A valine on a helix of TPR repeat-containing protein 04, from Orientia tsutsugamushi, lay at the centre of this site, with side chains from a nanobody's framework and all three CDRs gathered around it. Nothing here was measured at the bench: both the structures and the effects on binding are computational predictions.

Target sequence: MLTDKYFNKGNSFFKLRKYQEAIKNYDVAIKCNPDSAEAYMNKGASLNELGRQQEAMESCNMAIKYDSDNVCAYQLANELAKKLKKSNLRIIN

Starting nanobody, numbered sequentially and not by an antibody scheme: EVQLVESGGGLVQPGGSLTLSCAASGSISSDDLMAWYRQAPGKKRELVAGIISSDPFYYADSVKGRFTISRDNAKNSVYLQMNSLRAEDTAVYYCAVSNDRITGTYHWGQGTLVTVSS

That valine, V71, formed a patch with target residues C72, Y74, Q75 and N78. Nearby, the binder's Y37 and L47 hydrogen-bonded to the target's loop residue D69, while binder I102 reached target N11, F14 and N42. Each variant was compared with its parent sequence, meaning the best design up to that point.

## Variant 1: D55→W

Binder D55, in CDR2, formed a salt bridge with target K82. With tryptophan there, predicted engagement of the target waned sharply. The variant could not be placed reliably, so the cause is uncertain, but either the lost charge pair or the added bulk could have contributed.

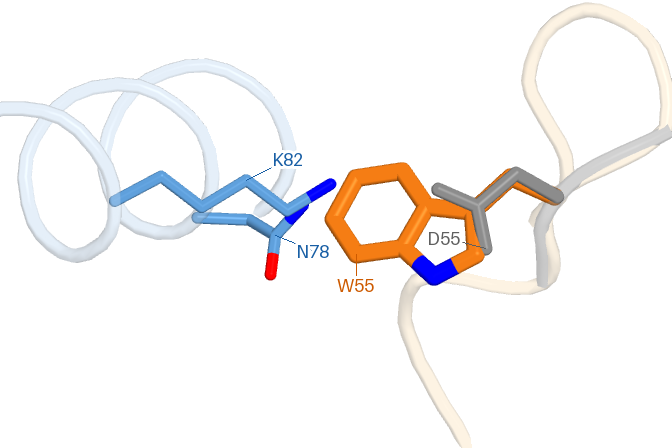
D55→W laid onto the earlier design's pose near target N78 and K82, with the old side chain gray, the new one orange and target residues blue. The close-ups each come from a single predicted structure, whose polar contacts are dashed; the discussion ignores those that don't recur across predictions.

## Variant 2: F57→Y

The ring of F57, also in CDR2, lay against target V71, Y74, Q75 and N78. The calculation suggested that tyrosine may render the binder far less potent at binding than the parent sequence. No dependable pose emerged. Tyrosine adds only a hydroxyl, so the ring's tip perhaps had no room or hydrogen-bonding partner for one.

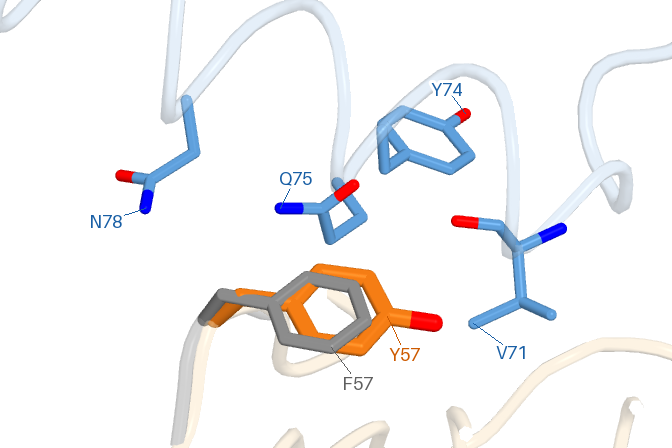
F57→Y laid onto the earlier design's pose, with target V71, Y74, Q75 and N78.

## Variant 3: Y106→F

In CDR3, Y106 rested on target V71 and C72. Upon mutation to phenylalanine, the complex was predicted to form about as readily. The new ring kept those contacts, suggesting that the hydroxyl contributed little. The parent sequence retained tyrosine.

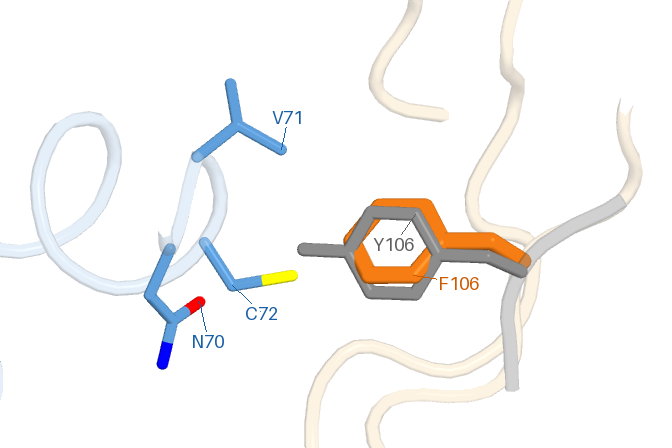
Y106→F beside target N70, V71 and C72.

## Variant 4: Y106→D

Aspartate replaced the same ring on target V71 and C72 with a short, charged side chain. By the model's reckoning, this variant was about as good a binder as the parent sequence. D106 made no lasting contact, and binder A35 lost its packing on target V71. The ring therefore seemed dispensable, though the mutation was not kept.

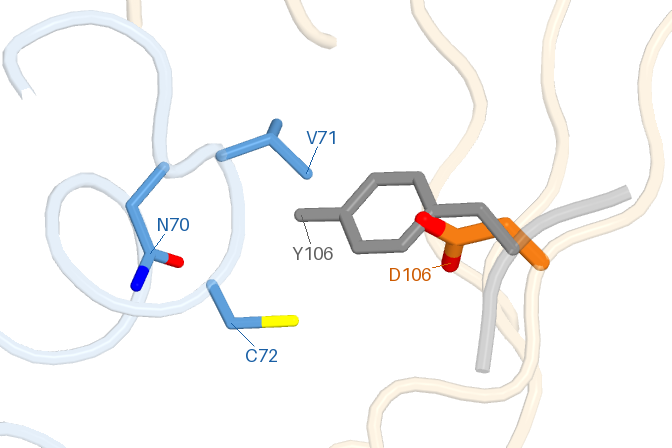
Y106→D beside target N70, V71 and C72.

## Variant 5: L33→I

L33, in CDR1, sat against target V71, C72 and Q75. Changing it to isoleucine greatly strengthened the predicted interaction, and this variant became the parent sequence. I33 touched the same residues, so the contacts alone did not explain the gain. Branching nearer the backbone may have fitted the patch more closely or steadied the loop.

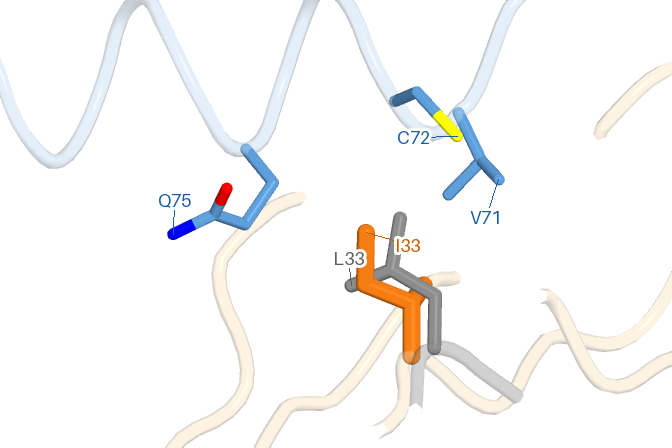
L33→I with target V71, C72 and Q75.

## Variant 6: F57→Y

With I33 in place, tyrosine again replaced the CDR2 phenylalanine that covered target V71, Y74, Q75 and N78. Computed binding was far worse than that of the parent sequence. Once more the model settled on no trustworthy arrangement, suggesting that the hydroxyl was unwelcome with either leucine or isoleucine at binder position 33.

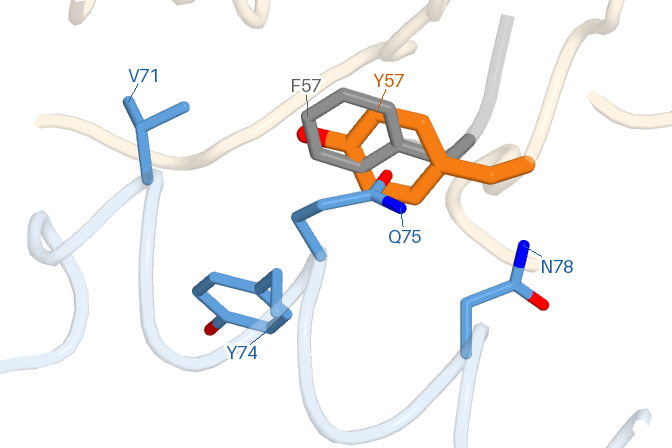
F57→Y with target V71, Y74, Q75 and N78.

## Variant 7: N99→Q

N99, in CDR3, had no persistent contact with the target, and glutamine lengthened it by a methylene. Modelled engagement remained essentially unchanged. Q99 found no partner either, as might be expected of a conservative change outside the contact surface, and asparagine stayed.

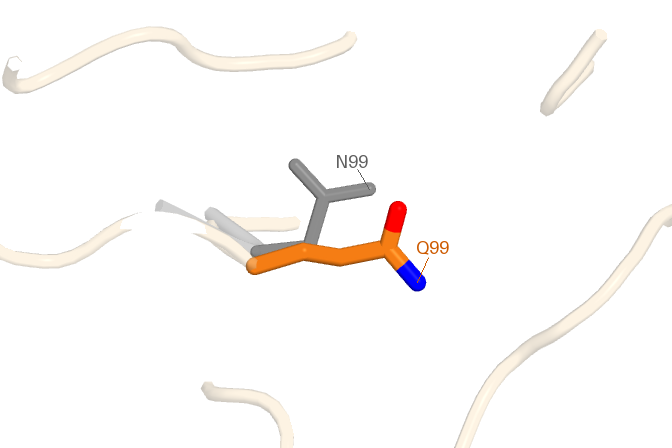
N99→Q, with no target residue near enough to be drawn.

## Variant 8: G50→I

G50, in CDR2, only grazed target V71. The prediction was that isoleucine may leave the binder much less potent at binding than its parent. There was no reliable structure to inspect. A branched side chain where glycine had none could plausibly have crowded the valine and held the surfaces apart.

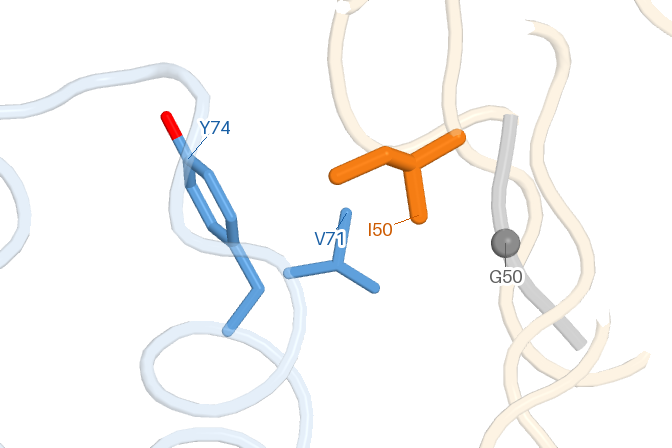
G50→I near target V71 and Y74.

## Variant 9: I33→W

Tryptophan replaced the CDR1 isoleucine lying on target V71, C72 and Q75. Upon this mutation, the complex was expected to form far less readily. W33 still met V71 and C72 but no longer Q75. Binder A35 also came off target V71, and binder I102 lost its packing on target N42, as though the large indole had wedged the interface open.

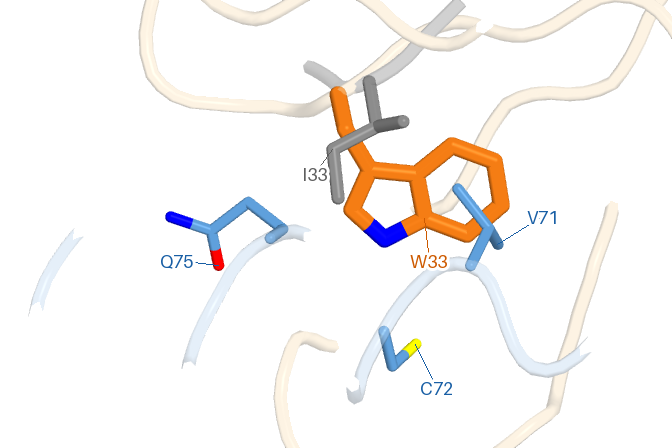
I33→W with target V71, C72 and Q75.

## Variant 10: S98→H

S98, in CDR3, just brushed target C72. The model rated the histidine variant about as good a binder as the parent sequence, which was retained. H98 packed against C72, while binder A35 lost contact with target V71. The changes may have offset each other, or a polar ring may have gained little against cysteine.

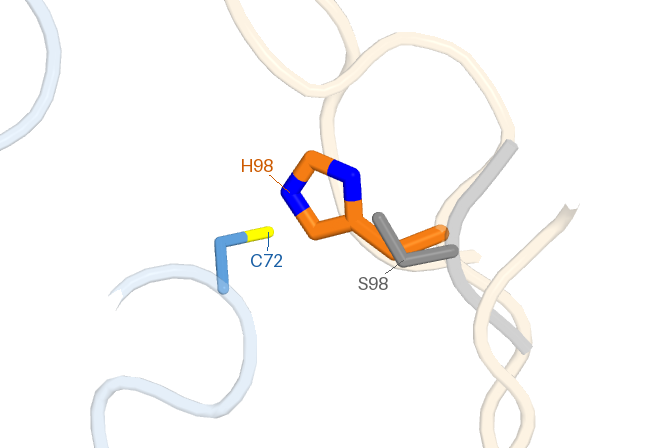
S98→H beside target C72.

## Variant 11: R101→T

In the parent sequence, R101 of CDR3 leaned on target C72 and hydrogen-bonded to Q75. The effect of threonine was to weaken the computed interaction. T101 made only a glancing contact with target M41, and was probably too short to supply either arginine's packing or its hydrogen bond.

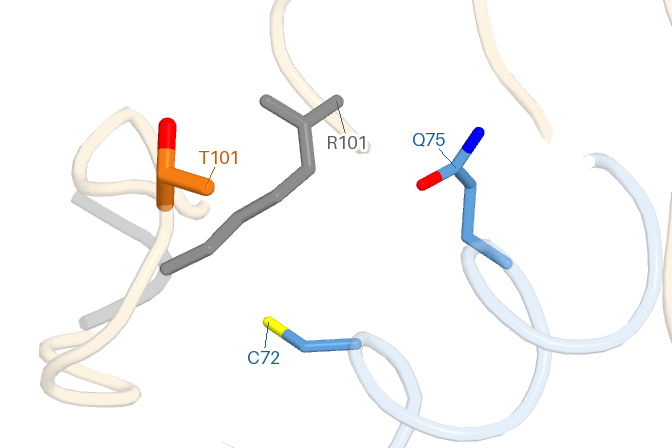
R101→T with target C72 and Q75.

## Variant 12: F57→Q

Glutamine put a flexible amide in place of the CDR2 ring on target V71, Y74, Q75 and N78. Predicted binding was worse than the parent's. Q57 packed on Q75 and hydrogen-bonded to N78 through both backbone and side chain, but gave up V71 and Y74. The new bonds apparently could not repay the lost aromatic packing.

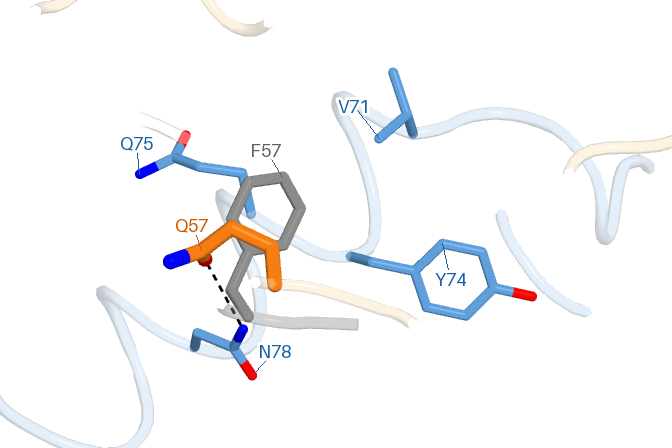
F57→Q with target V71, Y74, Q75 and N78.

## Variant 13: S53→G

S53, in CDR2, made no sustained contact with the target. With glycine there, predicted engagement persisted much as before, and serine was kept. G53 likewise had no steady partner. The hydrogen bond from binder R101 to target Q75 disappeared, hinting that arginine's value did not rest on that bond alone.

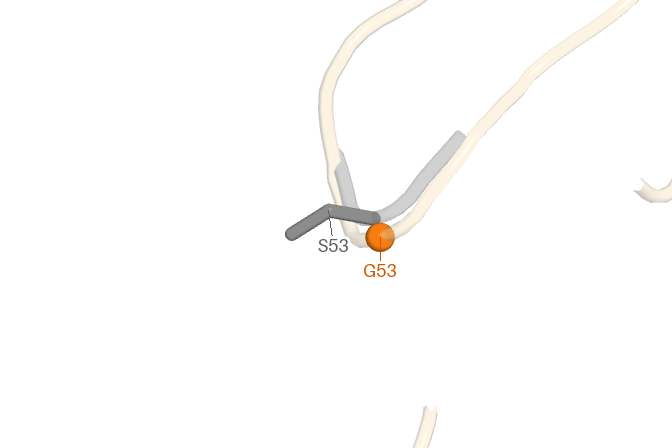
S53→G, with no target residue close enough to show.

## Variant 14: G50→S

Serine added a small side chain where the CDR2 glycine had skimmed target V71. The calculation indicated that this may make the binder less potent at binding than the parent sequence. S50 still scarcely touched the valine, and binder A35 lost its packing there. Together with the heavier penalty for isoleucine, this suggested very little spare room.

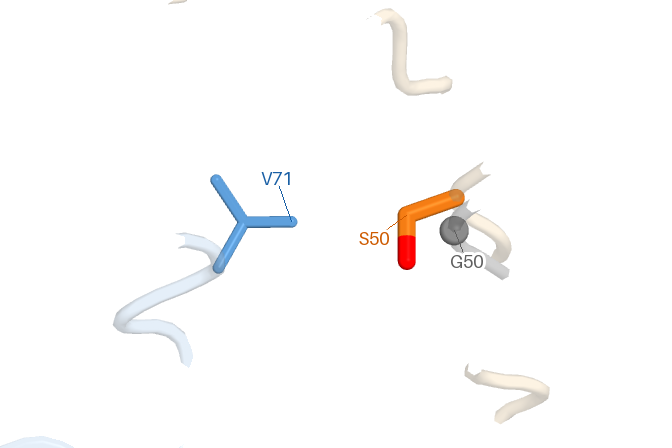
G50→S beside target V71.

## Variant 15: S98→V

Valine replaced the CDR3 serine that lightly touched target C72. Upon this mutation, the complex was predicted to form more readily, and V98 joined I33 in the parent sequence. The valine packed on C72, while binder A35 lost its contact with target V71. Histidine had made the same exchange without benefit, so valine's compact, nonpolar shape probably made the difference.

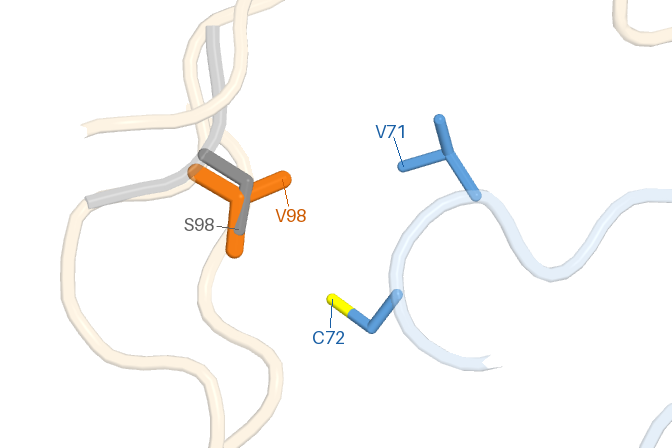
S98→V beside target C72.

## Variant 16: V98→I

Isoleucine extended the new CDR3 valine, which rested on target C72, by one carbon. By the model's reckoning, the variant bound about as well as its parent. I98 reached target V71 as well as C72, but the wider contact brought no evident advantage, and valine stayed.

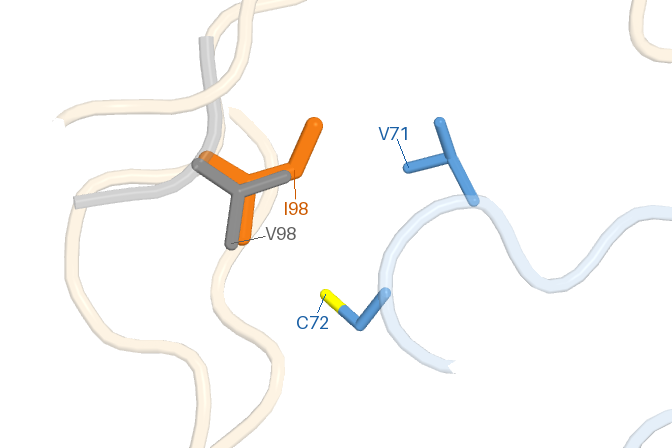
V98→I with target V71 and C72.

## Variant 17: R101→S

Serine replaced the CDR3 arginine that lay along target C72 and hydrogen-bonded to Q75. This mutation weakened the modelled interaction. S101 held no stable contact with the target. As with threonine, a short hydroxyl-bearing side chain seemed unable to span the gap, although the lost charge could also have mattered.

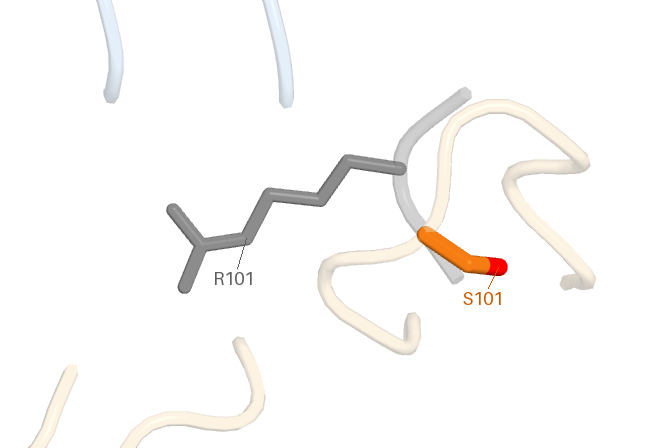
R101→S with the old binder laid onto the new pose and no target residue near enough to be drawn.

## Variant 18: V98→F

Phenylalanine put an aromatic ring where V98 of CDR3 had met target C72. Predicted binding was worse than that of the parent sequence. F98 packed on target V71 and C72, but binder Y106 lost its contact with V71. The ring may have crowded its neighbours in a space better suited to valine or isoleucine.

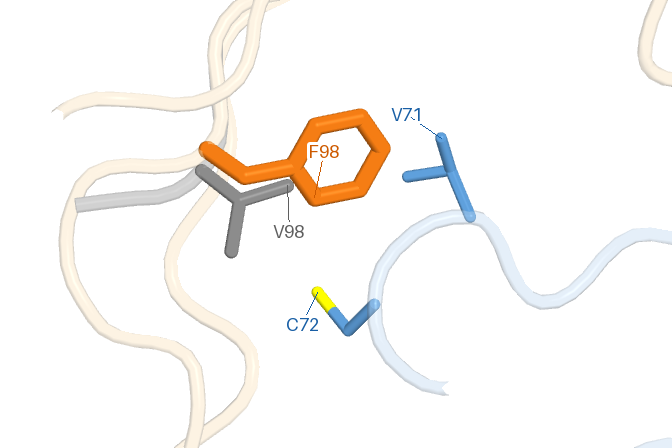
V98→F with target V71 and C72.

## The best design and what the target wants

The best design overall carried L33→I/S98→V and was predicted to bind far better than the starting nanobody, with a confidently modelled interface.

Final sequence: EVQLVESGGGLVQPGGSLTLSCAASGSISSDDIMAWYRQAPGKKRELVAGIISSDPFYYADSVKGRFTISRDNAKNSVYLQMNSLRAEDTAVYYCAVVNDRITGTYHWGQGTLVTVSS

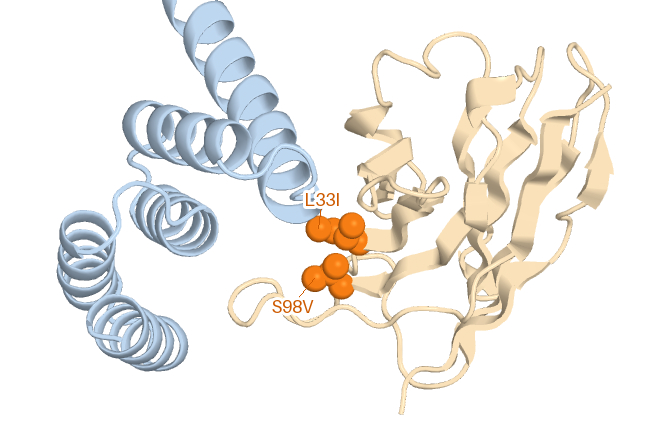
The whole final complex, with the target pale blue, the binder pale orange and the side chains of L33→I/S98→V as orange spheres.

The predictions favored closely fitted, nonpolar side chains around target V71 and C72. At binder position 33, that meant isoleucine over leucine or tryptophan, and at 98, valine or isoleucine. Position 57 did best with phenylalanine spread across target V71, Y74, Q75 and N78. Position 50 did best as glycine, apparently leaving room for the target's valine, and 101 as arginine, long enough to reach target C72 and Q75.

Around this core, binder Y37, K44 and L47 held target D69 in the final model, binder I52 and Y58 lay on target Q75 and Y74 respectively, and binder I102 met target N11, F14 and N42. None of these was mutated, so their preferences remained untested. Binder positions 53, 99 and 106 tolerated the changes tried. Aspartate was much preferred to tryptophan at 55, although its salt bridge to target K82 was not among the final contacts.

Above all, the predictions argued against large rings at binder positions 33, 55 and 98, added bulk at 50, tyrosine or glutamine at 57, and short polar residues at 101. Touching more of the target or adding hydrogen bonds did not by itself improve predicted binding, which seemed to depend more on each side chain fitting the space available.